# A nanobody against a FeoA-like protein

The starting design is a 120-residue nanobody set against a ferrous iron transporter FeoA-like domain-containing protein from Bacteroidota.

Target sequence: MSVADAKTIRLSELPTGTRAVIKEHEQTDFKLTLMEMGCIPGEPVWIEMIAPMGDPMAIQIAGYYLSIRKQDAESIWVEVTPNYPNP

Starting nanobody: DVQLVESGGGLVQAGGSLGLSCAASGTDVSNSIAGWYRQAPGKQREMVATSWPNGSTNYADSAKGRFTISRDNAKNTVYLQMNSLKPEDTAVYYCNYLTAGYLTPGESYWGQGTQVTVSS

Predicted starting complex, target first:
């Protein structure tokens, strides 16, 4: 509901290499763990690699790499930042 | 501490074959996304092949059908078998381990590289 922005999509739908920022998490059993790992609103994120079958995914977040499942990425909403290079 | 040591490079004639090895210490290859990358003089480093813990693999278009990545978890080693080599394959080849486990912070580690030279 709160993520119905035209540029806001699920992390699982983010193309590899596309920069985005975390907007919010849906309520899940792993939400707290993801946030403790640095997946918090406002943090830059991108998908580094996706396994050939689409799961799991290796993401870059908070200066490190993190492997997550596609279902984890489905619960995370991001705002895409194409054409917004580092100022 | 993590160390990656590439070996197996050398000089080979076009059409020949080489097998590269990347032996790891300080981390388990079974938990890593392992990859081979290469860099020719004056060019950007490019991915050649990756191997995932679930057994899946990816290849660059330039490597498909000629190169095979494999892993031996008992020896903690990742391999790249290169067949039908071309002068364009001449580069320093680097192995990379990305240690990103499920919900576990990871890092990217690189070897020092091994030179592959393919003469016409």
């Amino acid at each position: 509901m709160s993520v119905a922005d035209a540029k806001t999509i699920r992390l699982s739908e983010l193309p590899t290499g596309t920069r985005a920022v975390i907007k919010e998490h849906e309520q899940t059993d792993f939400k707290l763990t993801l946030m403790e790992m640095g997946c918090i609103p406002g943090e830059p994120v991108w998908i580094e690699m996706i396994a050939p079958m689409g799961d799991p995914m290796a993401i870059q977040i908070a200066g490190y790499y993190l492997s997550i499942r596609k279902q984890d990425a489905e619960s995370i909403w991001v705002e895409v930042t194409p054409n917004y290079p580092n100022p | 501490d993590v160390q990656l040591v590439e070996s197996g490079g050398g000089l080979v004639q076009a059409g020949g074959s080489l097998g590269l090895s990347c032996a790891a210490s300080g981390t388990d290859v079974s938990n890593s996304i392992a990859g081979w990358y290469r860099q020719a003089p004056g060019k950007q480093r490019e991915m050649v092949a990756t191997s995932w813990p679930n057994g899946s693999t990816n290849y660059a278009d330039s490597a498909k059908g000629r190169f095979t990545i494999s892993r031996d978890n008992a020896k903690n080693t990742v391999y790249l078998q290169m067949n039908s080599l071309k002068p364009e394959d001449t580069a320093v080849y680097y192995c990379n381990y990305l240690t990103a486990g499920y919900l576990t912070p990871g890092e990217s580690y690189w070897g020092q590289g091994t030179q592959v030279t393919v003469s016409s």

Numbering runs sequentially along each chain, without an antibody scheme. The nanobody's CDR3 loop lies along a target strand, making backbone hydrogen bonds to Tyr65 and Ser67. Trp52 in CDR2 covers target Met49, Ile50, Ala51 and Pro56, while Ile33 in CDR1 also meets Met49. All structures and binding effects here are computed predictions, not measurements.

## Asn54Asp and Thr99Asp

Asn54 in CDR2 grazes target Ala51, Asp55 and Pro56, while Thr99 in CDR3 has no stable contact. What do Asn54Asp and Thr99Asp mean for target engagement?

Stronger engagement is predicted, and this variant becomes the baseline, the design on which further changes are made. Neither aspartate holds a target contact, so the contacts leave the gain unexplained.

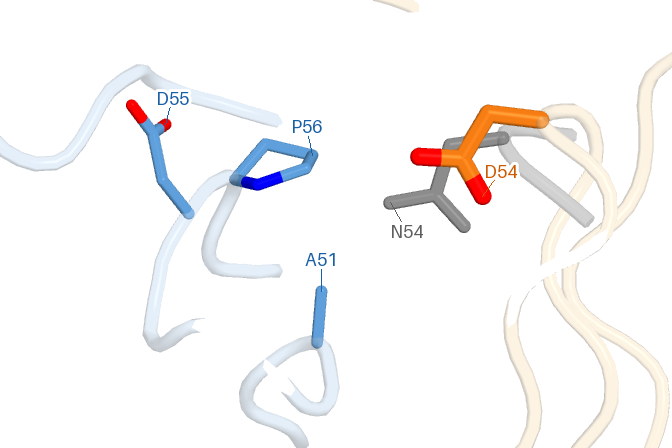
Asn54Asp is shown with the old side chain gray, the new one orange, and target Ala51, Asp55 and Pro56 blue. These views use one predicted model apiece and draw its polar contacts as dashes; the text goes by what most predictions agree on, which may be fewer bonds.

## Tyr102Phe

Tyr102 in CDR3 rests against target Ile68 and Arg69 and hydrogen-bonds to Asp72. What happens to binding with Tyr102Phe?

Predicted binding decreases, so tyrosine stays. Phenylalanine keeps the packing but lacks the hydroxyl for the hydrogen bond, which probably explains the loss. Elsewhere, Leu103 gains target Phe30 and Trp52 loses target Pro56.

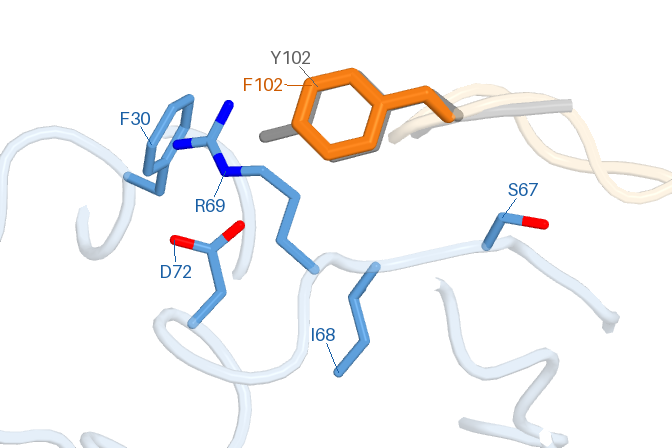
Tyr102Phe is shown with target Ile68, Arg69 and Asp72.

## Ser56Asp and Thr57Ser

In CDR2, Ser56 sits against target Pro52, which Thr57 only brushes. Is it true that Ser56Asp with Thr57Ser binds less tightly than the baseline?

No, modelled binding is roughly equal, and neither change is kept. Both contacts persist, suggesting that these small polar replacements do much the same job.

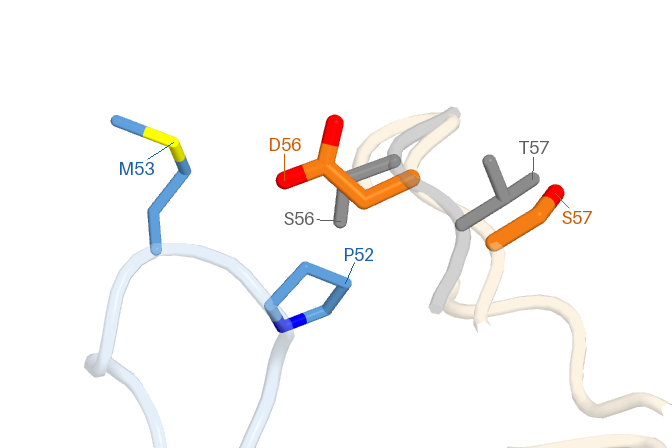
Ser56Asp and Thr57Ser appear beside target Pro52 and Met53.

## Thr57Ile and Tyr102Arg

Thr57 skims target Pro52, while Tyr102 engages target Ile68, Arg69 and Asp72. Does Thr57Ile with Tyr102Arg count as stronger, weaker or unchanged?

It is predicted to be far weaker, and the baseline stands. The variant has no reliable placement on the target. Putting a positive charge beside target Arg69 may hurt, though this trial does not separate the changes.

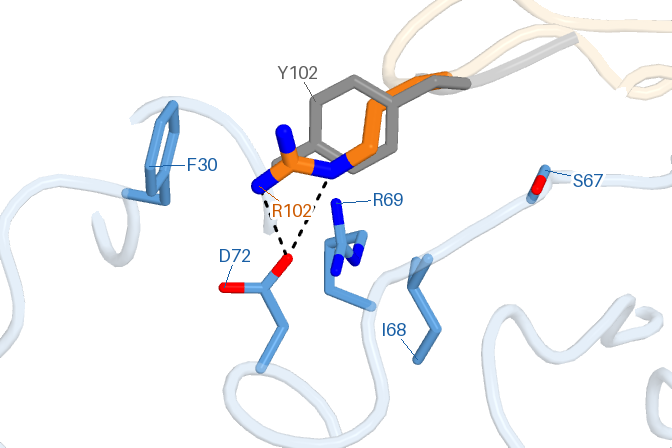
Tyr102Arg appears with target Ile68, Arg69 and Asp72.

## Gly101Thr, Leu103Tyr and Ser108Tyr

In CDR3, Gly101 and Leu103 make backbone hydrogen bonds to target Ser67, and Ser108 lies against target Tyr65. Would you agree that Gly101Thr, Leu103Tyr and Ser108Tyr together make a better binder?

Yes, predicted binding is better, and all three join the baseline. Tyr103 keeps the backbone bond, nestles among target Phe30, Thr33, Leu34, Ile68 and Asp72, and hydrogen-bonds to Asp72. Tyr108 covers target Glu48, Met49 and Tyr65 and hydrogen-bonds to Glu48. Thr101 only grazes target Ser67, while Tyr102 now bonds to target Asp55 and reaches Pro56.

Leu98 and Ala100 lose some packing. The new tyrosines plausibly outweigh that, each laying a ring on nonpolar surface and offering a hydroxyl to an acid, but no single change can take the credit.

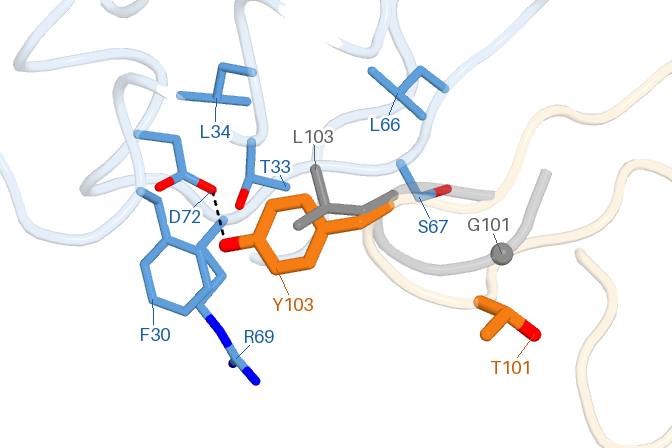
Leu103Tyr and Gly101Thr are shown with target Phe30, Thr33, Leu34, Ser67 and Asp72.

## Thr101Arg, Tyr102Arg and Tyr103Lys

Thr101 brushes target Ser67, Tyr102 bonds to target Asp55, and Tyr103 lies between target Phe30 and Asp72. What follows for engagement from Thr101Arg, Tyr102Arg and Tyr103Lys?

Much weaker engagement is expected, and the changes are dropped. No dependable binding geometry emerges. Despite the nearby acids, flexible positive side chains seem poor substitutes for the two rings.

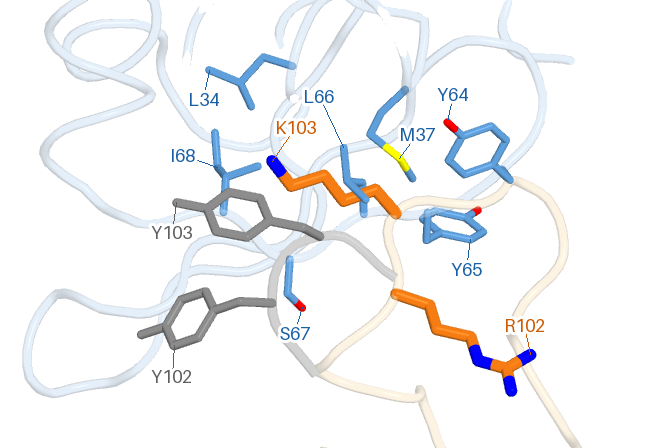
Tyr103Lys and Tyr102Arg are shown with the variant laid onto the earlier design's pose, near target Leu34, Met37 and Tyr64 through Ile68.

## Leu98Phe, Asp99Glu and Tyr103His

In CDR3, Leu98 leans on target Tyr65, Asp99 skims target Ser67, and Tyr103 occupies the patch around target Phe30. If Leu98Phe, Asp99Glu and Tyr103His go in, what happens to binding?

Predicted binding falls sharply, so the baseline holds. The variant's position on the target is uncertain. The smaller, more polar histidine may cover the patch poorly, although either other change could contribute.

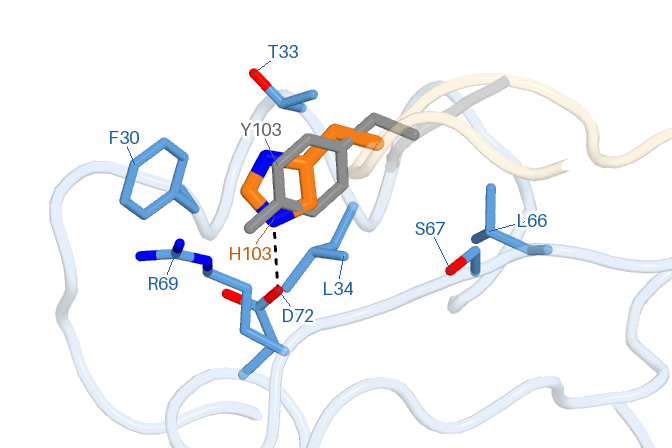
Tyr103His appears with target Phe30, Thr33, Leu34 and Asp72.

## Trp52Phe, Ser56Arg and Tyr102Lys

Trp52 spans target Met49 through Pro52 and Pro56, Ser56 meets target Pro52, and Tyr102 engages target Asp55, Pro56, Ile68 and Arg69. Is it true that Trp52Phe, Ser56Arg and Tyr102Lys loosen binding?

Yes, modelled binding is far looser, and none is kept. The nanobody shifts: Phe52 meets target Glu48 and Tyr65, Arg56 forms a salt bridge with that glutamate, and Lys102 makes a backbone hydrogen bond to target Ser67. Tyr103 loses target Phe30, Thr33 and Leu34, a cost the new contacts apparently cannot repay.

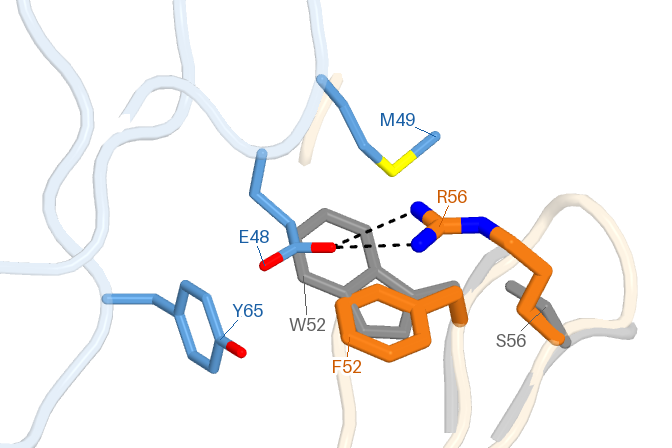
Trp52Phe and Ser56Arg are shown with the old binder laid onto the new pose, beside target Glu48, Met49 and Tyr65.

## Pro105Trp

Pro105 in CDR3 rests on target Met37 and Tyr64. Where does Pro105Trp belong: stronger, weaker or unchanged?

Predicted binding is about unchanged, and proline remains. Tryptophan keeps both contacts, adds target Leu66 and hydrogen-bonds to the Met37 backbone. Losing proline's rigidity may offset these additions.

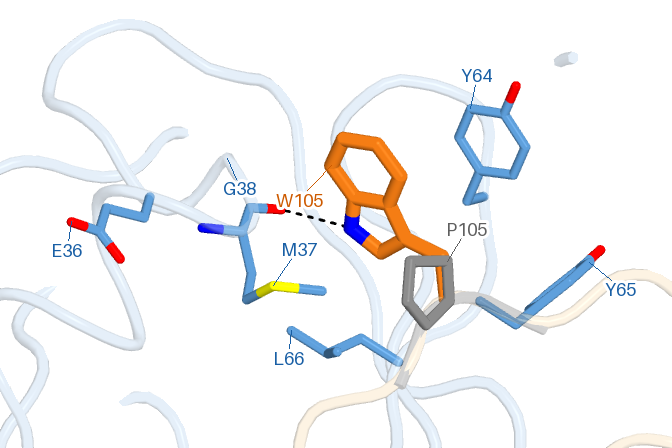
Pro105Trp appears with target Met37, Tyr64 and Leu66.

## Asn58Met

In the baseline, Asn58 in CDR2 makes only glancing contact with target Pro52. Is it fair to claim that Asn58Met improves binding?

It is: computed binding improves, and Met58 is carried forward. Methionine settles against target Pro52, and its longer, nonpolar side chain probably suits the proline ring better than an amide does.

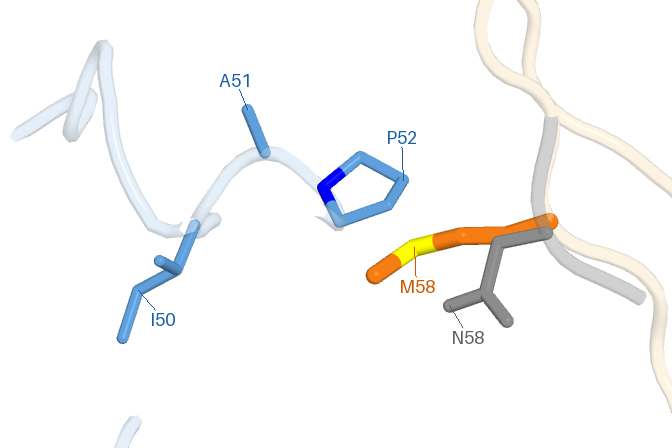
Asn58Met is shown with target Ile50, Ala51 and Pro52.

## Ala100Thr, Thr101Asn and Tyr102Asp

Ala100 and Thr101 lightly touch target Ser67, while Tyr102 bonds to target Asp55 and lies against Pro56, Ile68 and Arg69. How do Ala100Thr, Thr101Asn and Tyr102Asp affect engagement?

Far weaker engagement is predicted, and the baseline stays. There is no trustworthy pose to inspect. Asp102 removes a ring and could repel target Asp55, but its effect is not isolated.

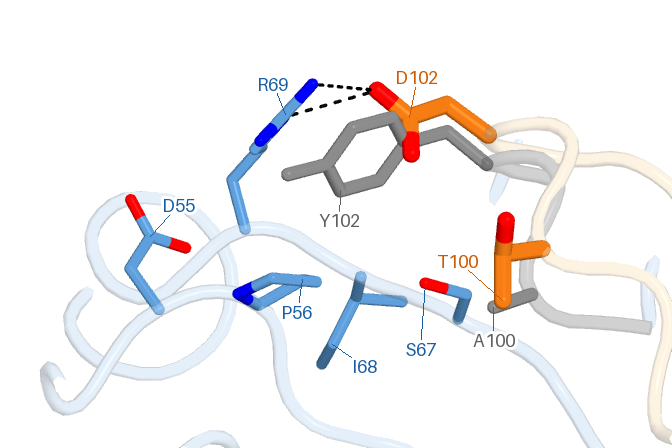
Tyr102Asp and Ala100Thr appear with target Asp55, Pro56, Ser67, Ile68 and Arg69.

## Asp99Thr and Pro105Val

Asp99 grazes target Ser67, and Pro105 contacts target Met37 and Tyr64. What happens when Asp99Thr and Pro105Val are introduced?

Modelled binding decreases, so both are discarded. Thr99 still grazes the serine, while Val105 keeps target Tyr64 but loses Met37. That lost packing may matter, as may undoing the earlier change at position 99.

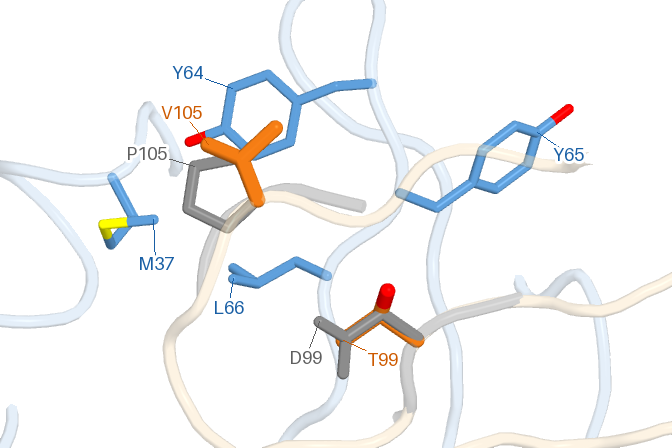
Pro105Val and Asp99Thr are shown with target Met37, Tyr64, Tyr65 and Leu66.

## Trp52Phe, Tyr103Leu and Tyr108Ala

Trp52 covers the surface around target Ile50, Tyr103 the target's Phe30 patch, and Tyr108 target Glu48, Met49 and Tyr65. Is it true or false that Trp52Phe, Tyr103Leu and Tyr108Ala weaken binding?

True, by a large predicted margin, and the baseline is retained. Phe52 loses target Pro56, Leu103 keeps its backbone bond but packs only against target Leu66, and Ala108 retains only target Tyr65. Tyr102 also swaps target Asp55 for Asp72. The combined loss of aromatic surface and hydroxyls is the likely cause.

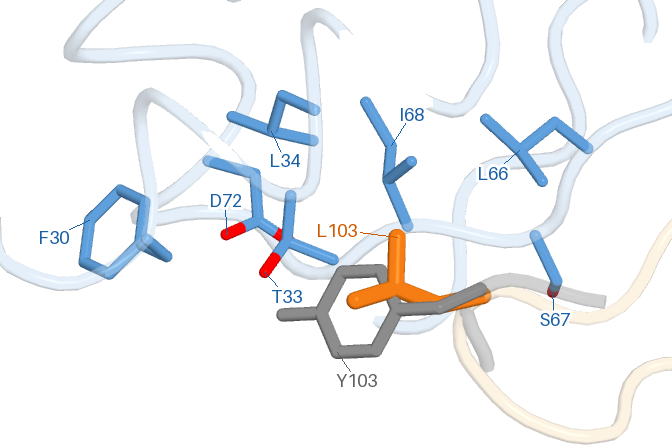
Tyr103Leu appears with target Phe30, Leu66, Ser67 and Asp72.

## Ser32Tyr

Ser32 in CDR1 has no lasting contact with the target. Is Ser32Tyr a stronger binder, a weaker one or no different?

It is predicted to be stronger and becomes the baseline. Tyr32 makes no lasting contact either, so any benefit may be indirect, perhaps through loop shape.

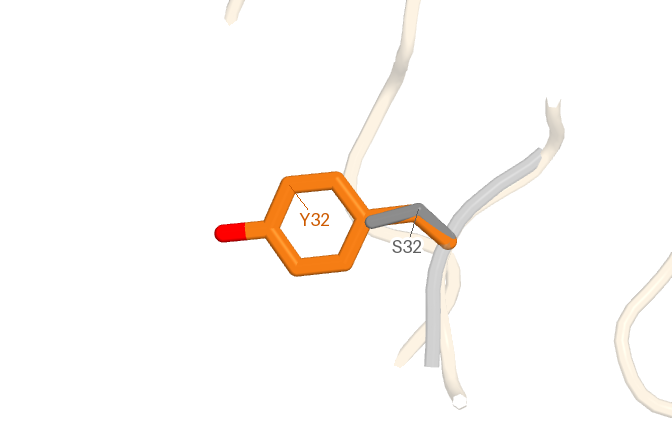
Ser32Tyr is shown with no target residue close enough to draw.

## Tyr103Trp

Tyr103 packs among target Phe30, Thr33, Leu34, Ile68 and Asp72, with hydrogen bonds to Ser67 and Asp72. Would you agree that Tyr103Trp binds better than the baseline?

No, predicted binding is worse, and tyrosine stays. Tryptophan preserves both hydrogen bonds but loses target Leu34, suggesting that its larger ring system fits less well.

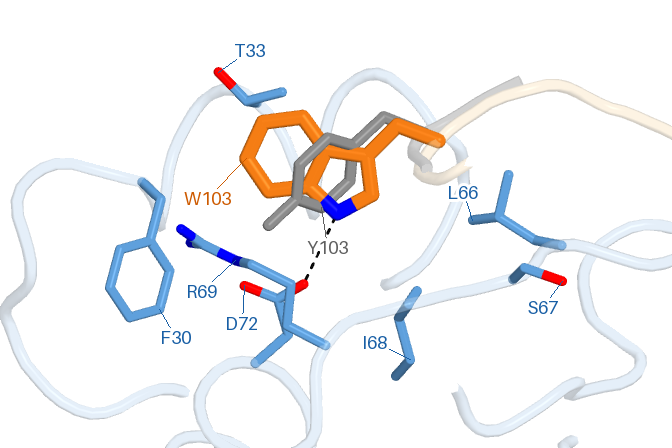
Tyr103Trp appears with target Phe30, Thr33, Ile68 and Asp72.

## Ser56Asn and Tyr108Ser

Ser56 touches target Pro52, while Tyr108 bonds to target Glu48 and covers Met49 and Tyr65. What do Ser56Asn and Tyr108Ser do to engagement?

Much weaker engagement is expected, and neither is adopted. The variant cannot be placed with confidence. Because position 56 tolerates the similarly sized aspartate in an earlier trial, losing Tyr108 is the likelier cause, though that is not tested alone.

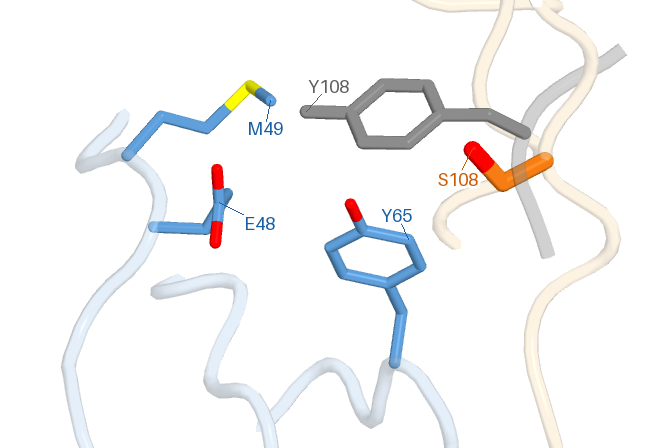
Tyr108Ser is shown with target Glu48, Met49 and Tyr65.

## What does this target want from a binder?

The best design overall carries Ser32Tyr, Asn54Asp, Asn58Met, Thr99Asp, Gly101Thr, Leu103Tyr and Ser108Tyr. It is predicted to bind far better than the start, with a confidently modelled interface.

Final nanobody: DVQLVESGGGLVQAGGSLGLSCAASGTDVSNYIAGWYRQAPGKQREMVATSWPDGSTMYADSAKGRFTISRDNAKNTVYLQMNSLKPEDTAVYYCNYLDATYYTPGEYYWGQGTQVTVSS

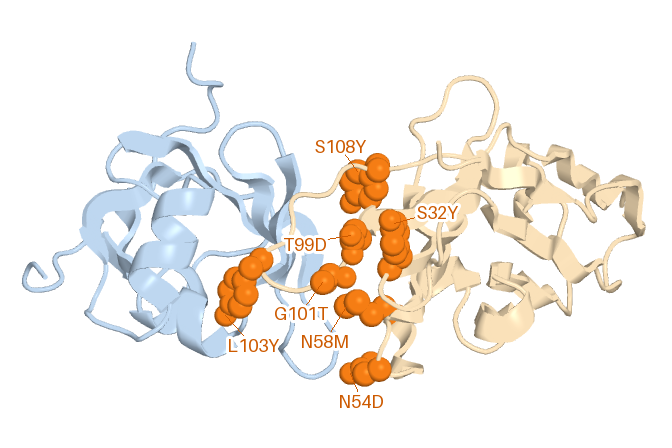
The final complex shows the target in pale blue and the binder in pale orange, with side chains that differ from the start as orange spheres.

The predictions favor a CDR3 that pairs with the target strand, the backbones of Tyr103 and Gly106 bonding to target Ser67 and Tyr65. They also favor tyrosines that combine ring packing with a hydrogen bond to an acid: Tyr102 with target Asp55, Tyr103 with target Asp72, and Tyr108 with target Glu48.

Around these, the favored contacts are largely nonpolar. Ile33, Trp52 and Met58 cover the target's Met49 to Pro52 stretch, Leu98 meets target Tyr65, and proline or tryptophan at 105 reaches target Met37 and Tyr64. Tyr32 and the pairing of Asp54 with Asp99 in the nanobody are favored for reasons the contacts do not reveal.

The predictions argue against removing the hydroxyl at binder position 102 or enlarging the ring at 103. Every variant that puts a charged residue at either position, or a small one at 108, fares far worse, although each also carries other changes.